Mutating a minibinder against a pre-16S rRNA nuclease

The target, a pre-16S rRNA nuclease from Pseudomonadota: MKLLGIRTAPTQLRYALIKVDDDNNCSLVNSNSESLIKVPAGMDDFSEKLSWQKDEIDRIIRQNQDVEKILLKIGEYGRSDTKSSRLAAYFDAVVILAAKEANIPIQTKVYNQLSTKRKQVKEHAEARIGRTEKYWNEQIADAIVAAWSGRHL

The starting binder, 68 residues long: GEIPFAELSELELEQVDGELEARVEDLRRRGAPEREIRKVDLLMQASMAYIFFDEEEHERLMAAARAQ

Folding the sequences together gives this model.
């Protein structure tokens, strides 16, 4: 079983591919390969960034046609109507649309559903599965723990 | 003091981000000096960069805000 974890941002897309074997052991498929994609230099237009992210998600799905489920880490529920929270929602919606177009089930997750927090997510990702080698940050860890949460379905 | 970004919870980060946005708008409405508006606007942009884990941009924006 292969699962795709995603964590968006306006300027970067982070993802984790995990494999769950017949013994329910999880491994990080992209530990030594692409896990972070930066928006092209000089691309400042909002609609172009959305289109870019959609194209990248479509490419990832196309290159990994055996993905059975997408798990999207979203921002916490709370204080609300800021520029940042709106941007986060727009980029998250692109992932949901891409999953629907590809006929891949998708679930959204917040930290409580992942039994973790921003300050602990790197440690929990390493303890549960592992880490990526080139870039290592909380948003990549977010993608890893989100993907891991789909391991039983 | 400076905003202790690394000590804030996710909800506190969202709250600070919203407060900075509101403060920029209030300063503009009042016609505050451009230097004051620019400083708070840079802090707002730094808050956004922090929320999205763009550490290089966050550090650049914080330095620019301090220089105001």
């Amino acid at each position: 079983m292969k699962l795709l974890g995603i964590r968006t941002a306006p300027t970067q897309l982070r993802y984790a591919l995990i494999k769950v074997d017949d013994d329910n052991n999880c491994s990080l498929v992209n530990s030594n390969s692409e896990s972070l994609i930066k928006v092209p230099a000089g691309m400042d237009d909002f609609s172009e960034k959305l289109s870019w992210q959609k194209d990248e998600i479509d490419r990832i799905i196309r290159q990994n046609q055996d993905v059975e489920k997408i798990l999207l880490k979203i921002g916490e529920y709370g204080r609300s109507d800021t520029k940042s929270s709106r941007l986060a929602a727009y980029f998250d919606a692109v992932v949901i649309l891409a999953a629907k177009e590809a006929n891949i089930p998708i679930q959204t997750k917040v930290y409580n559903q992942l039994s973790t927090k921003r300050k602990q997510v790197k440690e929990h990702a390493e303890a549960r599965i592992g880490r990526t080698e080139k870039y290592w940050n909380e948003q990549i860890a977010d993608a890893i723990v989100a993907a891991w949460s789909g391991r039983h379905l | 003091g400076e905003i202790p970004f690394a000590e804030l919870s996710e909800l506190e980060l969202e709250q600070v981000d919203g407060e900075l946005e509101a403060r920029v708008e209030d300063l503009r409405r009042r016609g505050a000096p451009e230097r004051e508006i620019r400083k708070v606007d840079l802090l707002m942009q730094a808050s956004m960069a922090y929320i999205f884990f763009d550490e290089e941009e966050h550090e650049r924006l914080m330095a620019a805000a301090r220089a105001q």

The binder meets the target mainly through its first two helices and nearby loops. On one side of the site, binder F52 rests in a largely nonpolar patch formed by target A9, P10, S84, L87 and A88. On the other, target R118 is surrounded by binder E10, L13, Y50 and F53. Binder D17 and E21 add hydrogen bonds to the target helix carrying K83 and S84.

All structures and binding effects here are computed, and none has been tested in the lab. Each mutant is built on and compared with the template, the best design so far.

What does E10I, in the binder's first helix, do?

Result: Predicted affinity falls. The glutamate forms a salt bridge with target R118 and lies against target E76, whereas the isoleucine mutant has no reliable pose. Isoleucine cannot pair with arginine's positive charge, so losing the bridge is a likely cause.

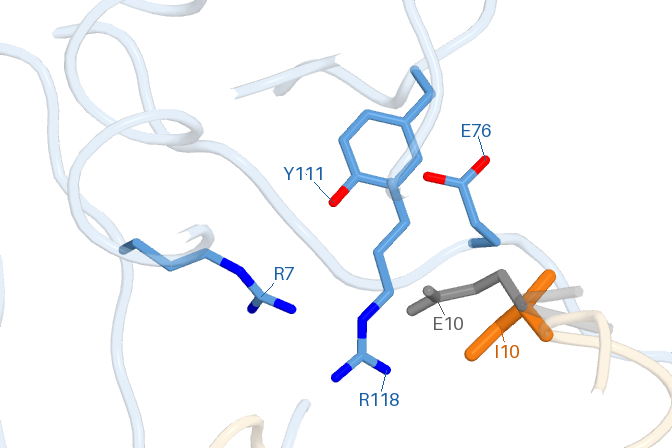
E10I near target R7, E76, Y111 and R118, with the old side chain gray, the new one orange and target residues blue. Dashes in these pictures mark polar contacts in a single prediction; a bond that most other predictions lack is treated as absent in the text.

How about E21Y in the first helix, with F53V and D54S in the loop after the second?

Result: The trio lowers predicted affinity. In the template, E21 hydrogen bonds to the backbone of target K83, F53 covers target R118, E138 and Q139, and D54 only grazes target T11. Valine offers less surface than phenylalanine, but the mutant's placement is uncertain and no single mutation can be blamed.

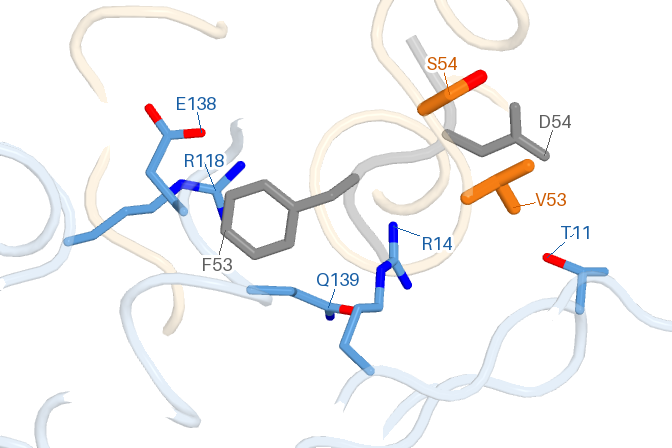
F53V and D54S laid onto the template's pose, with target T11, R14, R118, E138 and Q139.

What happens with E7Q, E21I and M48F together?

Result: Predicted affinity drops, and no dependable pose emerges. E7, in the binder's opening loop, bonds through its backbone to target K119, which glutamine could also do. Isoleucine, however, cannot make E21's side-chain hydrogen bond, and a rigid ring may fit against target K83 less easily than the flexible M48 of the second helix.

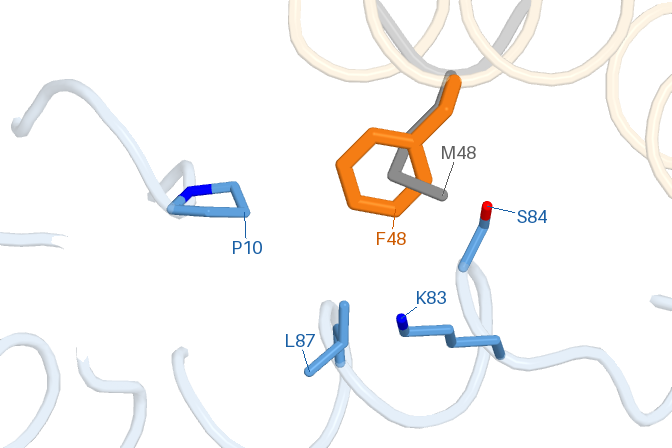
M48F beside target P10, K83, S84 and L87.

And E19D, E21D and F52L?

Result: This mutant's predicted affinity is lower. E19, in the first helix, has no lasting contact to lose. Aspartate shortens position 21's reach toward target K83, and leucine at the end of the second helix may fill the nonpolar patch less fully than F52. Both are guesses, since the model cannot place the mutant with confidence.

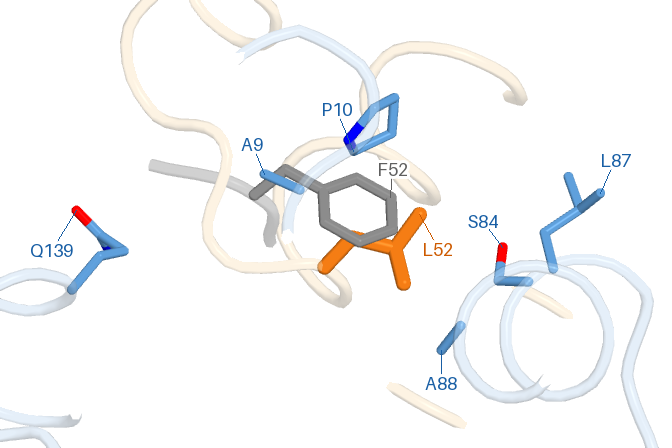
F52L among target A9, P10, S84, L87, A88 and Q139.

What comes of L11I and E19W in the first helix, plus I51E in the second?

Result: Predicted affinity declines, with the binding geometry left unresolved. Binder L11 only brushes target Y77 and G78, I51 lightly touches target S84, R118 and Q139, and E19 has no regular partner. Such faint contacts do not explain the loss.

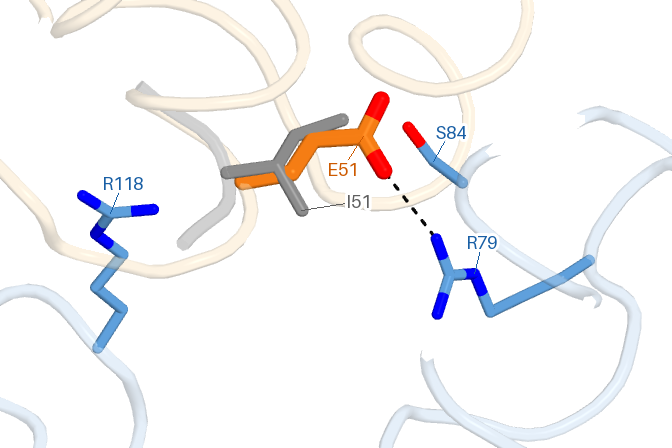
I51E with target R79, S84 and R118.

How does the binder respond to E7G, L11Y and F52N?

Result: Again predicted affinity falls, without a trustworthy pose. Glycine may loosen the loop that meets target K119, and tyrosine adds bulk near target Y77. Small, polar asparagine also looks ill suited to F52's place against target P10 and L87, though the three effects cannot be separated.

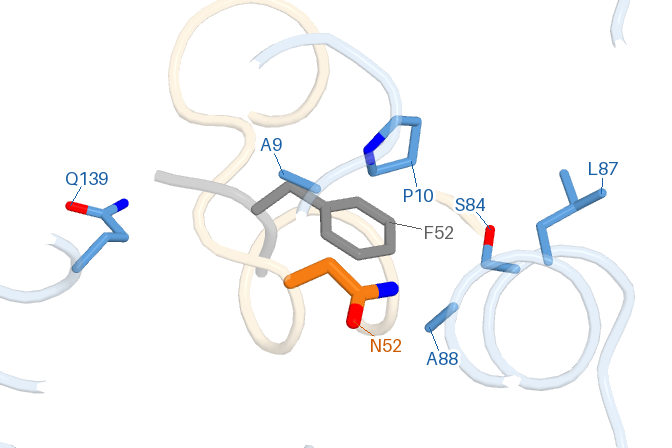
F52N among target A9, P10, S84, L87, A88 and Q139.

Does L13I, in the first helix, make a difference?

Result: It reduces predicted affinity. The leucine leans on target R118, and its isomer yields no convincing pose. Isoleucine is similarly hydrophobic but branches closer to the backbone, so shape or helix preference probably matters here.

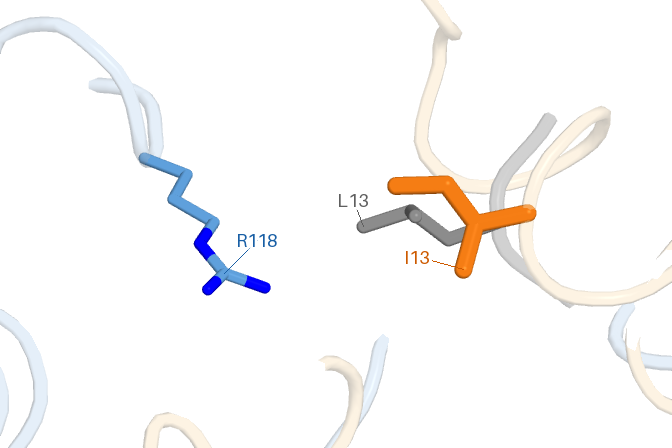
L13I next to target R118.

What about Y50H, in the second helix?

Result: Predicted affinity is about the same. Histidine keeps tyrosine's backbone hydrogen bond to target R118 and trades the ring packing for a further hydrogen bond to that residue. Binder D17 also gains a bond to target T82, and M48 reaches target L87. These changes bring no clear net benefit, so the template keeps Y50.

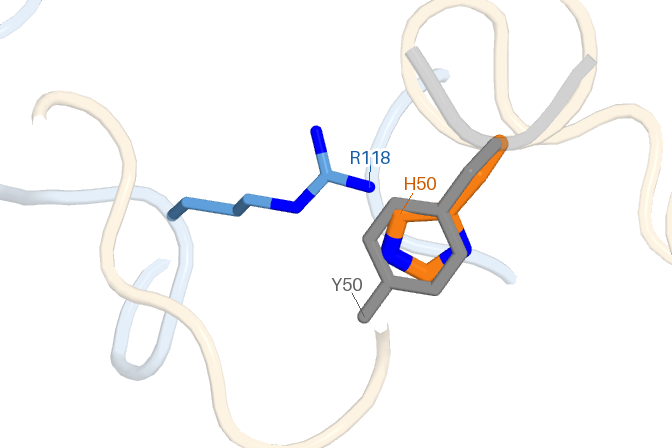
Y50H next to target R118.

What is the effect of E14K, in the first helix?

Result: Predicted affinity rises sharply. The glutamate only skims target R79, T82 and S85, but the lysine lies along target E76 and hydrogen bonds to its backbone. A long, positive side chain plausibly suits this acidic neighbor better than another negative charge.

Contacts also appear farther away. Binder I51 forms a backbone hydrogen bond to target R118, while F53 settles against target R7 and makes a backbone bond to target Q12. The whole interface seems to seat more closely, and this mutant becomes the template.

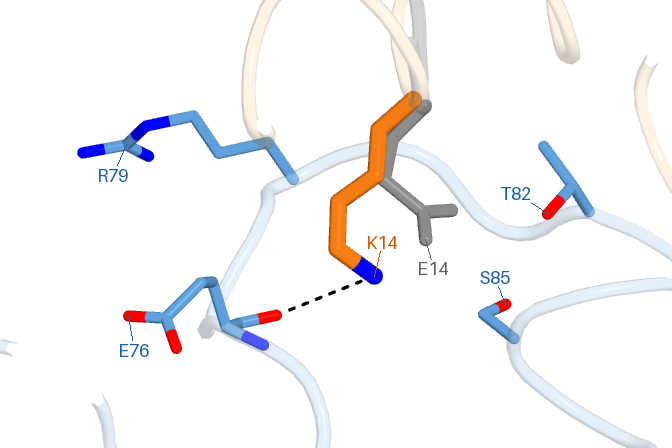
E14K with target E76, R79, T82 and S85.

What follows from L11G and E25K in the first helix, with M44H in the second?

Result: The combination raises predicted affinity. Glycine gives up L11's faint touch on target E76 and Y77, and positions 25 and 44 have no persistent target contact before or after. The contacts therefore do not account for the gain, and none of the three can be singled out. All join K14 in the new template.

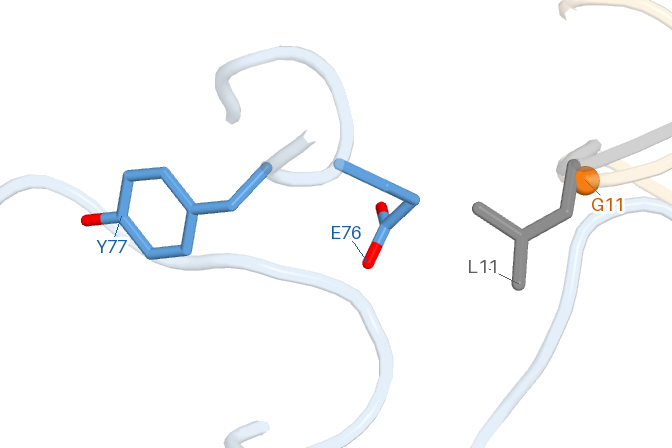
L11G near target E76 and Y77.

How do L8Q, Y50V and F53T fare?

Result: Predicted affinity falls steeply. In the opening loop, Q8 makes a backbone bond to target R118, where L8 merely brushed target K119. But V50 loses tyrosine's hold on R118, and T53 leaves target R7, Q12 and R118, keeping E138 and Q139 while adding R14 and N137.

Elsewhere, binder K14 stops packing on target E76 and F52 slips off target L87. New hydrogen bonds, including ones to target Q12, R14 and E138, apparently cannot make up for the lost packing.

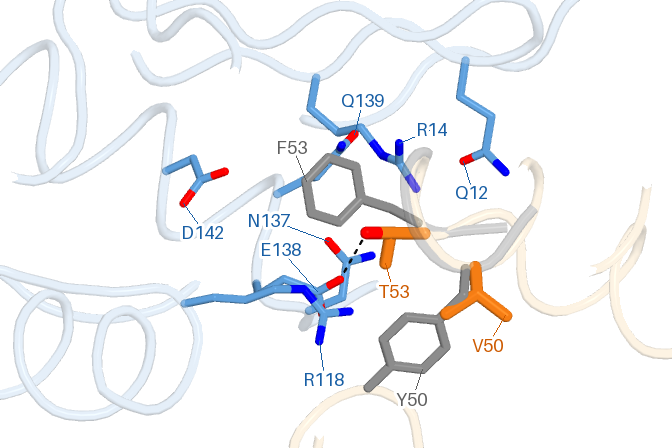
F53T and Y50V with target Q12, R14, R118, N137, E138, Q139 and D142.

What does H58F do in the third helix?

Result: Predicted affinity hardly moves. Neither histidine nor phenylalanine makes sustained contact with the target, so the more hydrophobic ring presumably has nothing there to work with. H58 stays.

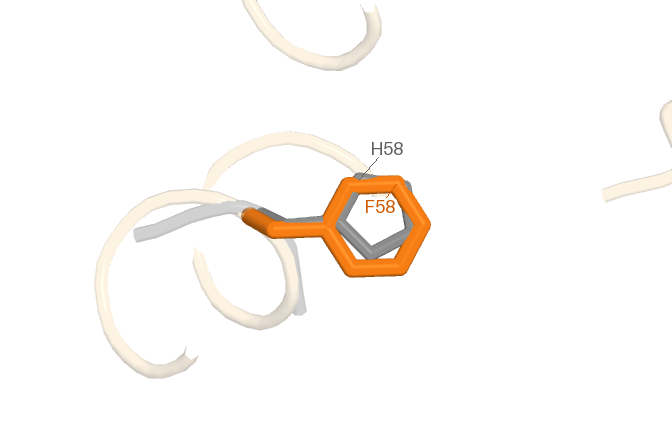
H58F, with no target residue close enough to draw.

How about E7Q, D17N and F52V?

Result: The loss in predicted affinity is large, and the pose becomes uncertain. The first two mutations remove negative charges, at the residue whose backbone meets target K119 and at the one that hydrogen bonds to target S84. Valine probably leaves much of F52's patch empty, although its share of the loss is unknown.

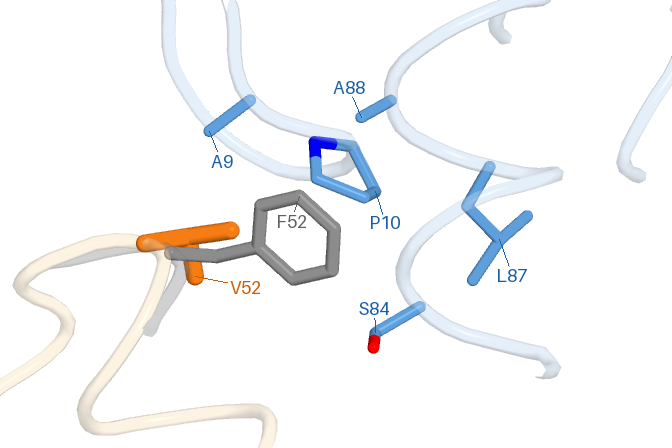
F52V laid onto the template's pose, with target A9, P10, S84, L87 and A88.

What happens with E21Q, M48N and I51L?

Result: Predicted affinity drops a long way. E21 rests on target T82 and bonds to the K83 backbone, while Q21 only grazes target S80. N48 exchanges methionine's packing on K83 for contact and a hydrogen bond with T82, and L51 loses the backbone bond to target R118.

Binder D17 also lets go of target S84, and F52 of target A9 and L87. Together these modest substitutions seem to unseat their neighbors.

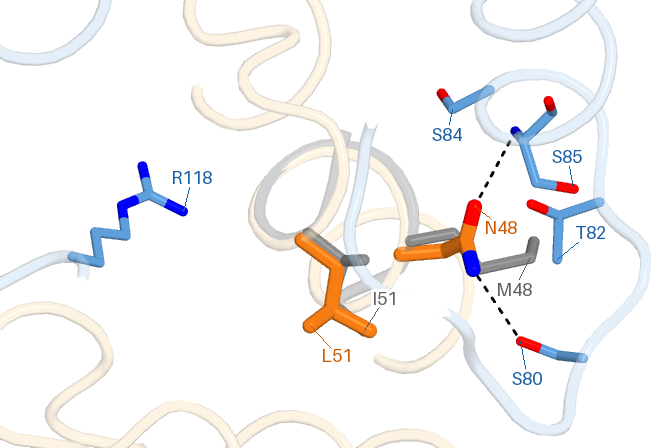
M48N and I51L, with the old binder laid onto the new pose, near target S80, T82, S84, S85 and R118.

What does F52Y do on its own?

Result: Predicted affinity plunges, and the model finds no reliable pose. Tyrosine adds only a hydroxyl to the ring that sits among target A9, P10, S84, L87 and A88. The patch probably lacks room or a suitable partner for that polar group. Since smaller residues here also appear only in losing mutants, the site seems closely matched to phenylalanine.

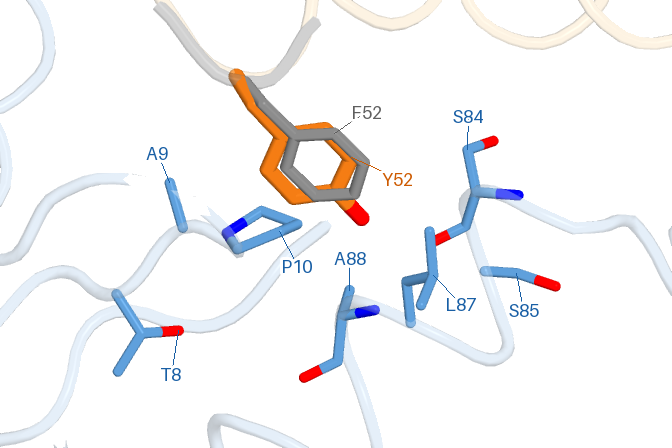
F52Y laid onto the template's pose, with target T8, A9, P10, S84, S85, L87 and A88.

And the reverse swap two residues earlier, Y50F?

Result: Predicted affinity is essentially unchanged. Phenylalanine retains both the packing on target R118 and the backbone hydrogen bond to it, so the hydroxyl appears dispensable. With histidine also tolerated, a flat ring may be what counts beside this arginine. The template keeps Y50.

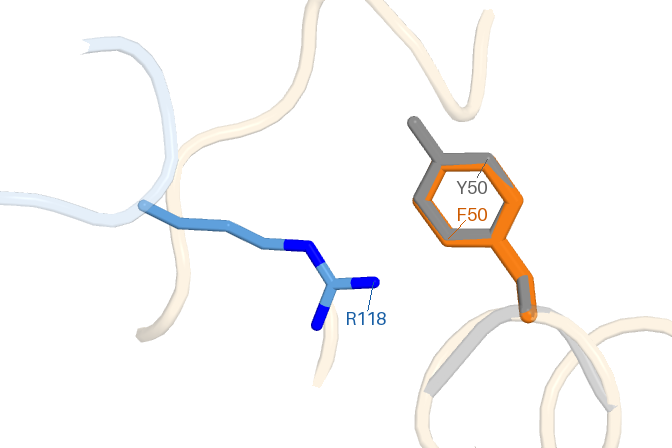
Y50F next to target R118.

What comes of L8D, E10M and F53A?

Result: Predicted affinity is far lower, with no well-defined pose. L8 has little contact to lose, but E10 bridges to target R118 and lies against target E76 and Y111. Methionine cannot form that salt bridge, and alanine removes the ring touching target R7, R118, E138 and Q139. Either could contribute.

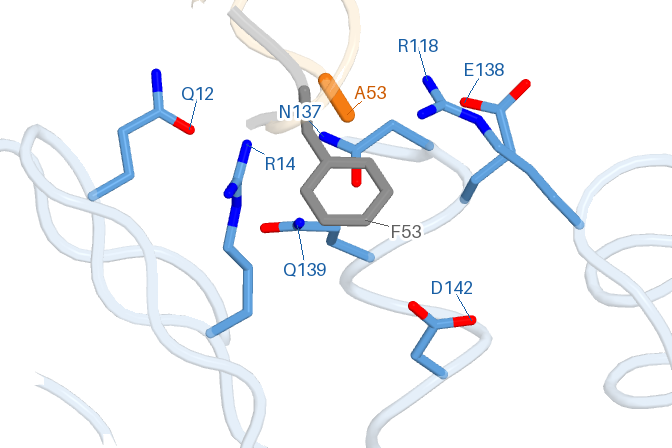
F53A with target Q12, R14, R118, N137, E138, Q139 and D142.

How does the binder take D17Q, E21D and F53Y?

Result: A large fall in predicted affinity accompanies a shift in pose. Q17 contacts target S84 more extensively than aspartate did, but the shorter D21 loses target T82 and K83. Y53 stays on target E138 and Q139, hydrogen bonds to R118 instead of packing on it, and leaves R7 and Q12.

Binder M48 and I51 move onto target S84, while binder E7 loses target K119, L13 loses R118 and K14 no longer packs on E76. Local gains seem to come at the expense of the wider fit.

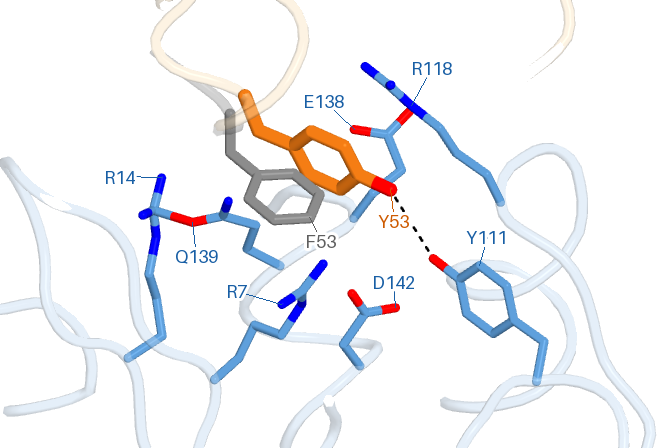
F53Y with target R7, R14, Y111, R118, E138, Q139 and D142.

The best design overall carries L11G, E14K, E25K and M44H. Its modeled interface is confident, and its predicted affinity is far above that of the start.

Its sequence: GEIPFAELSEGELKQVDGELEARVKDLRRRGAPEREIRKVDLLHQASMAYIFFDEEEHERLMAAARAQ

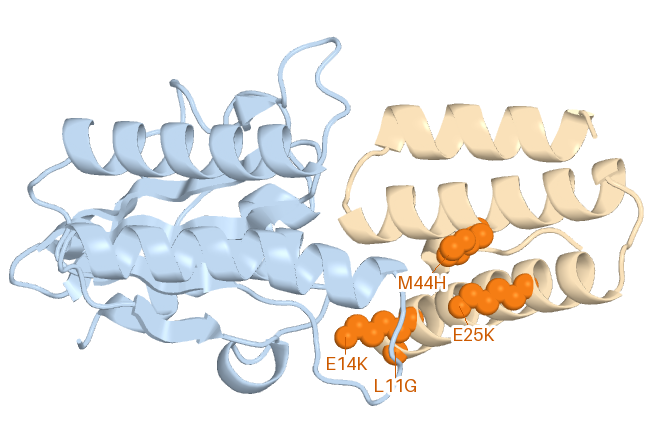
The final complex, with the target pale blue, the binder pale orange and side chains that differ from the start as orange spheres.

For this target, the predictions favor phenylalanine at binder position 52, in the patch around target P10, L87 and A88, and lysine at 14, against target E76. Around target R118 they favor glutamate at 10 for the salt bridge, leucine at 13 and a ring at 50, where tyrosine, phenylalanine and histidine perform alike.

Binder F53, I51, M48, D17 and E21 also look worth keeping, the first three as nonpolar residues and the last two as hydrogen-bond partners for target S84 and K83. That evidence is weaker, because they change only in combinations. G11, K25 and H44 are likewise supported only as a set.

The predictions argue against a hydroxyl on the ring at 52, isoleucine at 10 or 13 and, more tentatively, small side chains at 52 or 53. Extra hydrogen bonds bring no predicted gain when the packing around R118 and the nonpolar patch is given up for them.